User: The target is an EthD domain-containing protein from Sphingomonadaceae, possibly just one domain of it: MMFKVMWLMKRKAGTSMQDLIDYYESTHSVLGAKLFKENNFRPVKYMRKYLHPMGDPMSEGENSRETEPEYDVAMEMWFHSREDFDRLVEFASSEAVADMIIADERRFLDRERRAVFILEEHETHFG

The starting design is a 72-residue minibinder: NAKLKRAITREVIEAAPDFVEKQLAAGRANREDVYNSLGDLIAVVKKIEASNDLEEQEKIASDYISYLESQL

Predicted starting complex, target first:
């Protein structure tokens, strides 16, 4: 059974969605993956899901797409167990590692606009 | 000395992403270059963390930063 965590994050003021994607994919995700791999942490998945706004096709009113989205990216990590996640967080919270991750995040994210969730998935199979 | 070591480490940590951004913006870096540069950062941080000598820590950091500056 998978343990799945999601971070919702907002890009740094004054940057574009493309700036966010470019930096996260070219630099930040690479730093993270390398830190985990070199210290024997292997999440099942490490994914960035960039959130491009669209109008709600099921809207029942004069809803507008002009409201600035609260978040620009949903990052997911998947683990075989909660224990695996907890060990990775303990490592990532160590002084030098936390300093590296946080300093890099400040280059492209607004660290005051984030939310973290444990995912509980329920699925309909059409098949 | 732990406080000073952390400050030295932070100086290194802040330099490498700035260097990587500049190389990417100039079109001088691909994915492998970024991966290697971040690996170098991790290695330098580990060397500083393993050192118990402030002068050695400062030299490791300054040599790394000087090297990055020489590549711009």
């Amino acid at each position: 059974m998978m343990f799945k965590v999601m971070w919702l994050m907002k890009r740094k003021a004054g940057t574009s969605m493309q700036d966010l994607i470019d930096y996260y994919e070219s630099t930040h995700s690479v730093l993270g993956a390398k830190l985990f791999k070199e210290n024997n942490f292997r999440p099942v998945k490490y994914m960035r899901k960039y959130l491009h706004p669209m109008g709600d096709p099921m809207s029942e009113g004069e809803n507008s797409r002009e409201t600035e989205p609260e978040y620009d990216v949903a990052m997911e990590m998947w683990f075989h167990s909660r224990e695996d996640f907890d060990r990775l967080v303990e490592f990532a919270s160590s002084e030098a590692v936390a300093d590296m991750i946080i300093a890099d995040e400040r280059r492209f994210l607004d660290r005051e606009r984030r939310a973290v969730f444990i995912l509980e998935e329920h699925e309909t199979h059409f098949g | 000395n732990a406080k000073l070591k952390r400050a030295i480490t932070r100086e290194v940590i802040e330099a490498a992403p700035d260097f990587v951004e500049k190389q990417l913006a100039a079109g001088r870096a691909n994915r492998e270059d970024v991966y290697n540069s971040l690996g170098d950062l991790i290695a330098v941080v580990k060397k500083i963390e393993a050192s118990n000598d402030l002068e050695e820590q400062e030299k490791i950091a300054s040599d790394y930063i000087s090297y990055l500056e020489s590549q711009l």

How does it sit on the target?

Reply: The predictions find no reliable placement for it, so there are no contacts to describe. Every structure and outcome here is computed rather than measured.

User: What does E21→D/V45→K do to the binder?

Reply: The modelled interface deteriorates. The mutant shortens an acidic side chain in helix 1 and trades a hydrophobic one in helix 2 for a positive charge. Neither version docks convincingly, so contacts cannot explain the difference. The start remains the running best.

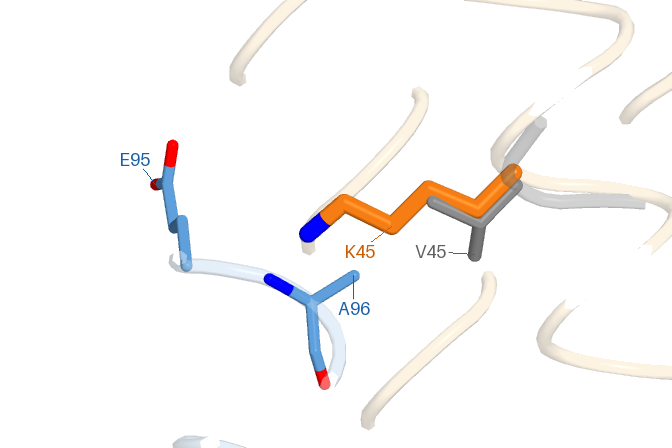
Binder V45→K near target E95 and A96, with the old binder laid onto the new pose (old side chain gray, new one orange, target residues blue). Each close-up shows one of several predicted models, with close polar atoms joined by dashes; the discussion ignores those that don't recur across predictions.

User: And R31→Q/I42→F, both in helix 2?

Reply: Here too the modelled interface deteriorates. The binder loses a charge at 31 and gains an aromatic ring at 42, but its placement stays uncertain and neither mutation can be singled out.

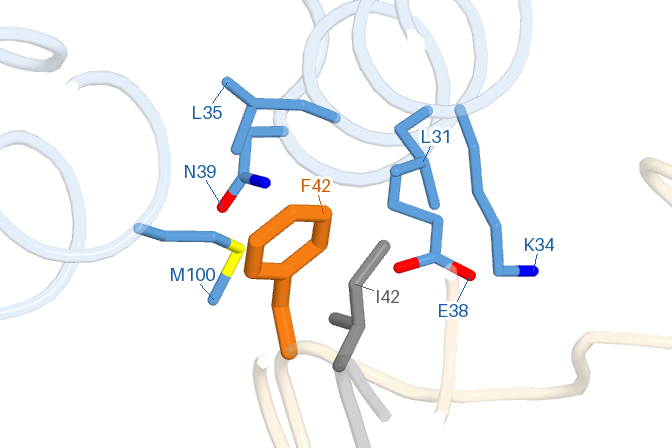
Binder I42→F with target L31, K34, L35, E38, N39 and M100.

User: What about E14→Q/P17→D in helix 1?

Reply: With that pair, the modelled interface deteriorates. It moves a negative charge along the helix and removes a proline, normally an awkward helix residue. There is still no dependable pose to interpret.

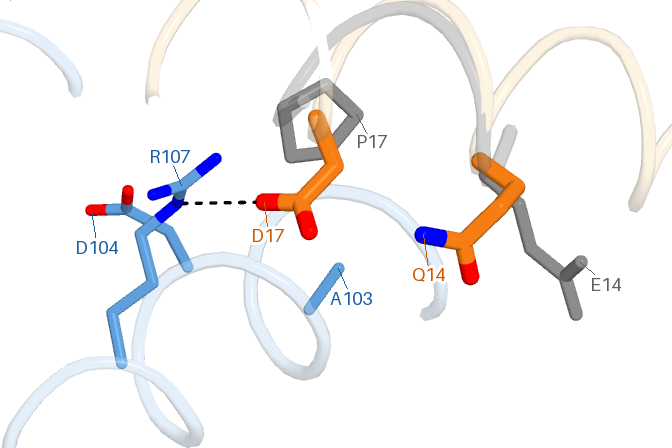
Binder E14→Q/P17→D near target A103, D104 and R107, with the old binder laid onto the new pose.

User: How does L38→K/I42→V fare?

Reply: The modelled interface deteriorates relative to the start. Both mutations make one face of the binder's helix 2 less hydrophobic, which could leave less to bury against the target. Without a settled pose, that is only a guess.

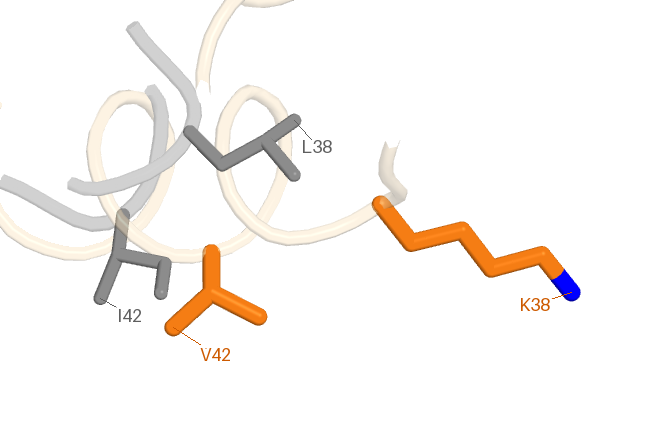
Binder L38→K/I42→V, with the old binder laid onto the new pose and no target residue close enough to draw.

User: What happens with V34→H/E49→K?

Reply: The modelled interface deteriorates, leaving the start as the running best. Helix 2 takes on a polar ring at 34 and a reversed charge at 49, and the binder remains too poorly placed to show which matters.

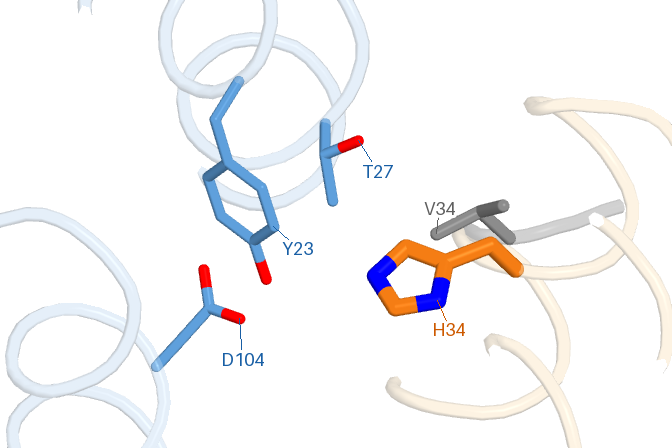
Binder V34→H near target Y23, T27 and D104, with the old binder laid onto the new pose.

User: And E49→Q by itself?

Reply: The modelled interface improves. The binder now has a credible pose, with Q49 in helix 2 resting against target A96. Glutamine is about the size of glutamate but neutral, so it plausibly avoids repulsion from the target's nearby E95 and D99. Lysine also removed the negative charge, but it brought a positive one and came with V34→H, so it is no clean comparison. E49→Q is carried forward as the running best.

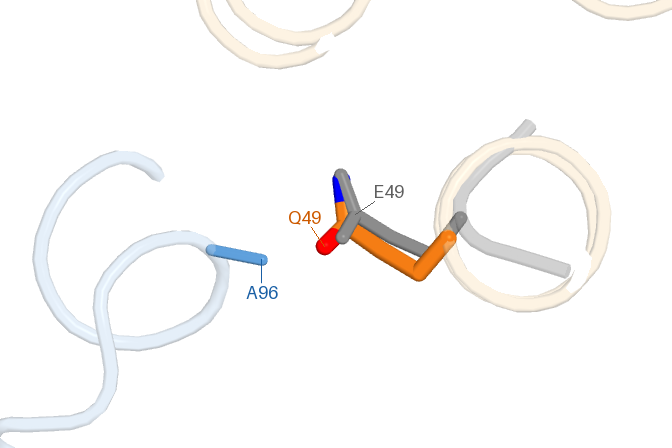
Binder E49→Q beside target A96.

User: On that background, what does R6→G/I42→T do?

Reply: The modelled interface deteriorates sharply, and the pose is no longer reliable. In the running best, binder R6 in helix 1 lies against target E95 and forms salt bridges with it and D99. Binder I42 nestles against target L31, K34 and L35. Glycine has no side chain to pair with the acids, and threonine is smaller and more polar than isoleucine, so either loss could be responsible.

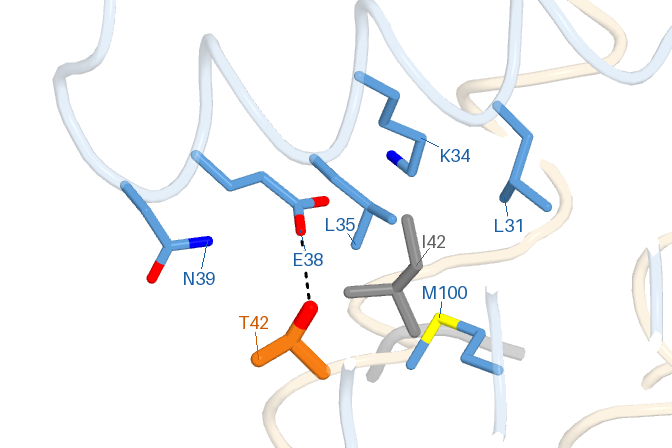
Binder I42→T with target L31, K34, L35, E38, N39 and M100.

User: What about I8→V/K47→Q?

Reply: This pair improves the modelled interface. Neither binder position, 8 in helix 1 or 47 in helix 2, holds a consistent target contact before or after. A salt bridge from binder K46 to target E38 even disappears, so the contacts do not explain the gain. Both mutations join E49→Q in the running best.

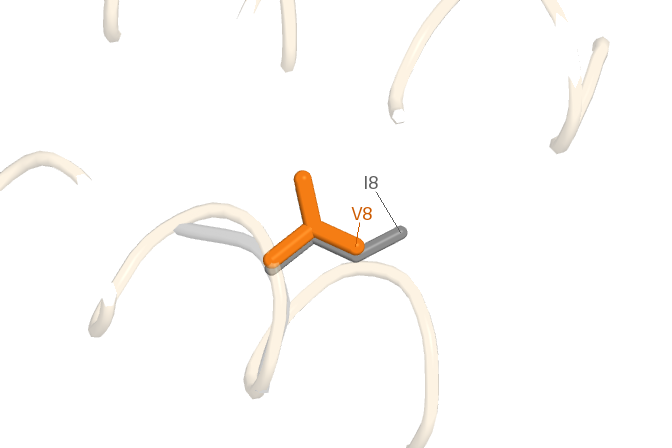
Binder I8→V, with no target residue close enough to draw.

User: How does I42→V do alone?

Reply: The modelled interface deteriorates a great deal. Binder I42 was fitted against target L31, K34 and L35, and with valine the binder has no secure placement. Valine is also hydrophobic and branched, only one carbon smaller. That suggests this patch needs isoleucine's reach and shape as well as its nonpolar character.

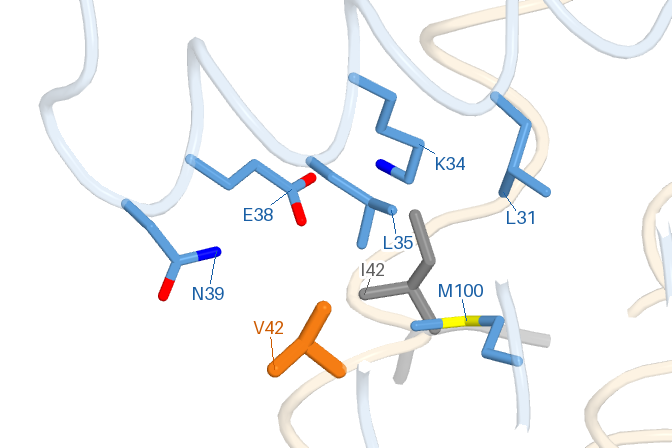
Binder I42→V with target L31, K34, L35, E38, N39 and M100.

User: And V44→T, also in helix 2?

Reply: The modelled interface is essentially unchanged. Neither valine nor the similarly shaped threonine keeps a contact with the target, which may be why a hydroxyl is tolerated here. The running best keeps V44.

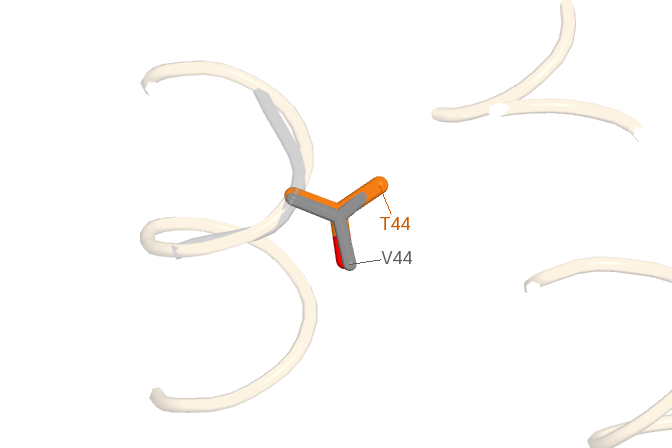
Binder V44→T, with no target residue close enough to draw.

User: What comes of Y35→W/G39→D?

Reply: The modelled interface deteriorates severely, and the pose becomes uncertain. In helix 2, binder Y35 leaned on target K34 and hydrogen-bonded to it, while binder G39 just grazed the same lysine. Tryptophan is bulkier and lacks tyrosine's hydroxyl. Aspartate might crowd the space glycine left open, or be repelled by target E38. The two effects cannot be separated.

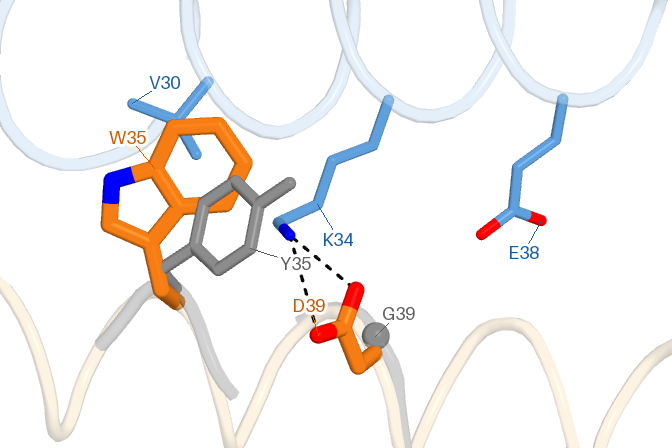
Binder Y35→W/G39→D with target V30, K34 and E38.

User: What about E21→M/L41→I?

Reply: Under these mutations the modelled interface deteriorates markedly, with no trustworthy pose left. Binder E21 lay against target Y23 and formed a salt bridge with target R107, which methionine cannot do. Binder L41 only brushed target M100, but isoleucine branches closer to the backbone and could disturb helix 2. The lost charge pair is a plausible cause, though it is not isolated.

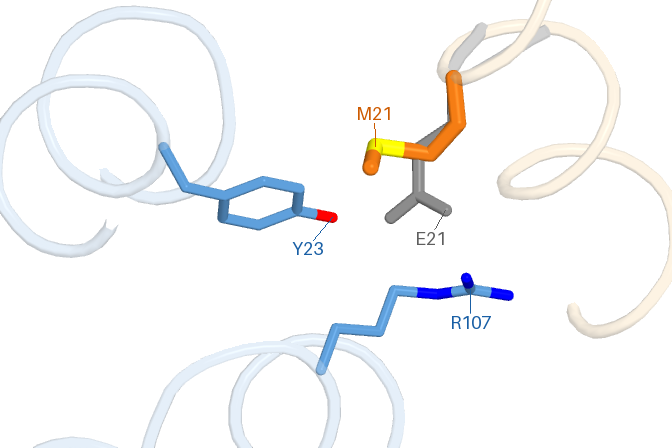
Binder E21→M near target Y23 and R107, with the mutant laid onto the earlier design's pose.

User: And G39→S/I42→Q?

Reply: There the modelled interface deteriorates steeply, and the binder loses its defined placement. Glutamine puts a polar amide where binder I42 met target L31, K34 and L35. Serine adds a side chain where binder G39 skimmed target K34. Given what I42→V does alone, position 42 could account for the result, but serine may contribute.

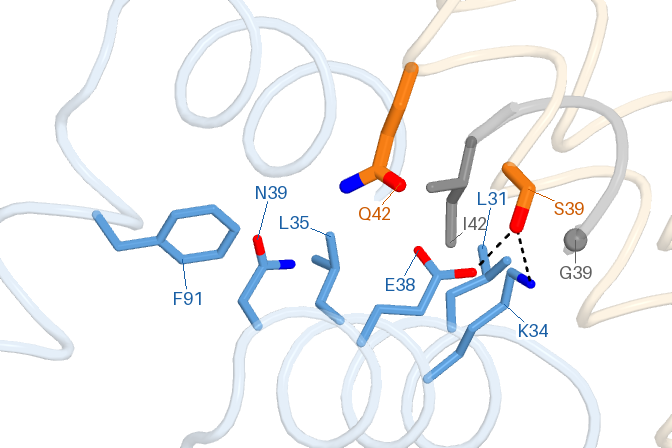
Binder G39→S/I42→Q with target L31, K34, L35, E38, N39 and F91.

User: What does R10→Q do in helix 1?

Reply: It leaves the modelled interface about the same. Binder R10 lies along target D99 and forms a salt bridge with it, whereas glutamine makes only glancing contact. That bridge appears dispensable, perhaps because binder R6 also pairs with D99. R10 stays in the running best.

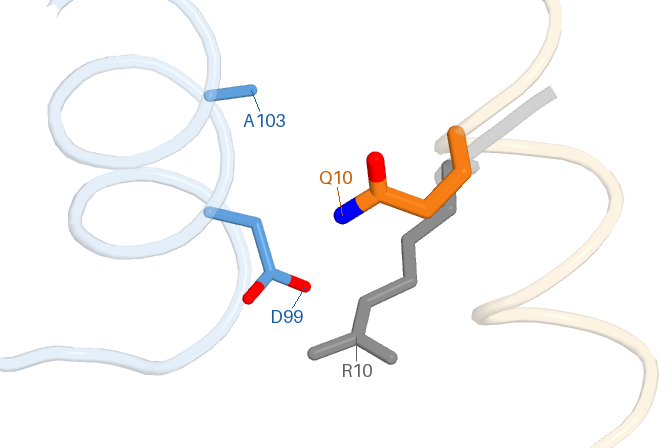
Binder R10→Q with target D99 and A103.

User: How about P17→F?

Reply: The modelled interface improves substantially. Binder P17 contacted only target R107, while phenylalanine spreads across target A103, D104 and R107. Binder L41 also settles more firmly onto target M100. The large ring probably covers surface that proline could not reach, with the small A103 leaving it room. Removing proline may also steady helix 1, although the earlier mutant containing P17→D shows that this is no guarantee of a gain. P17→F enters the running best.

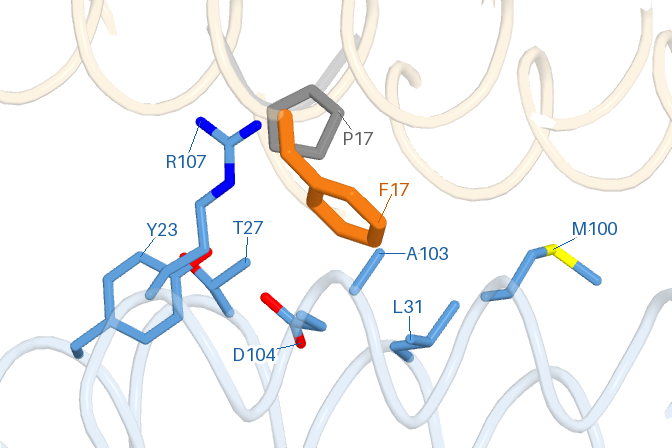
Binder P17→F with target Y23, T27, L31, M100, A103, D104 and R107.

User: And R6→N/L38→A?

Reply: Against the new running best, the modelled interface deteriorates. Binder N6 hydrogen-bonds to target E95, but the salt bridges to E95 and D99 are gone. Binder L38 covered target T27, V30 and L31, whereas alanine meets target L31 and K34.

The binder seems to shift. Its R31 and V34 gain contact with target V30, and its Y35 with target A33. Meanwhile its F17 leaves target A103 and its I42 leaves target L31. Weaker charge pairing and reduced hydrophobic bulk could both contribute, and neither mutation is kept.

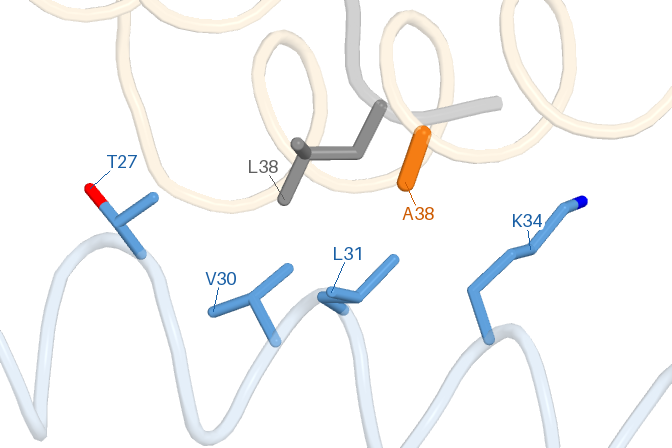
Binder L38→A with target T27, V30, L31 and K34.

User: Which design comes out best overall?

Reply: The one carrying I8→V/P17→F/K47→Q/E49→Q: NAKLKRAVTREVIEAAFDFVEKQLAAGRANREDVYNSLGDLIAVVKQIQASNDLEEQEKIASDYISYLESQL

Its modelled interface is far better than the start's and is confidently placed, with binder helices 1 and 2 lying against a helical surface of the target.

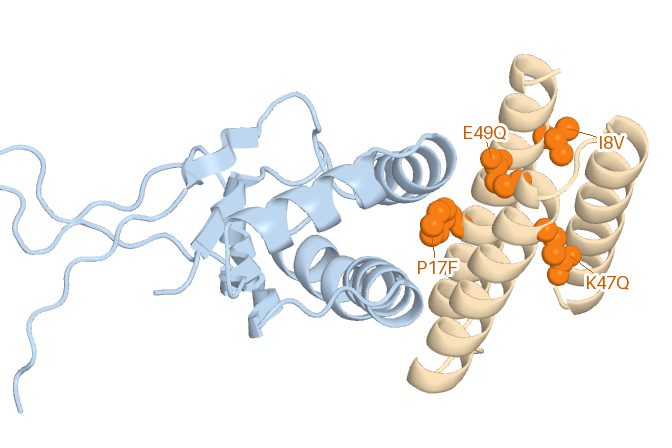
The whole final complex, with the target pale blue, the binder pale orange and side chains that differ from the start as orange spheres.

User: So what does this target want from a binder?

Reply: The predictions favor a hydrophobic center with matched charges around it. On binder helix 2, I42 fits against target L31, K34 and L35, and L38 covers target T27, V30 and L31. Binder V34 meets target T27, and binder Y35 rests on target V30 and K34. Target M100 is covered by binder L41 and V45, along with I13 from helix 1.

The clearest single-mutation evidence favors isoleucine at binder position 42, a large aromatic ring at 17 over target A103, D104 and R107, and neutral glutamine at 49 beside target A96.

For charge, the predicted interface pairs binder R6 with target E95 and D99, and binder E14, D18 and E21 with target R107. None of these is tested alone. Binder R10 also pairs with target D99 but tolerates glutamine.

The predictions argue against shrinking binder I42, or keeping proline at 17 or glutamate at 49. More tentatively, since the evidence comes from paired mutations, they discourage removing the charge at 6 or 21, replacing L38 with a small or charged residue, and adding bulk at 35 or 39.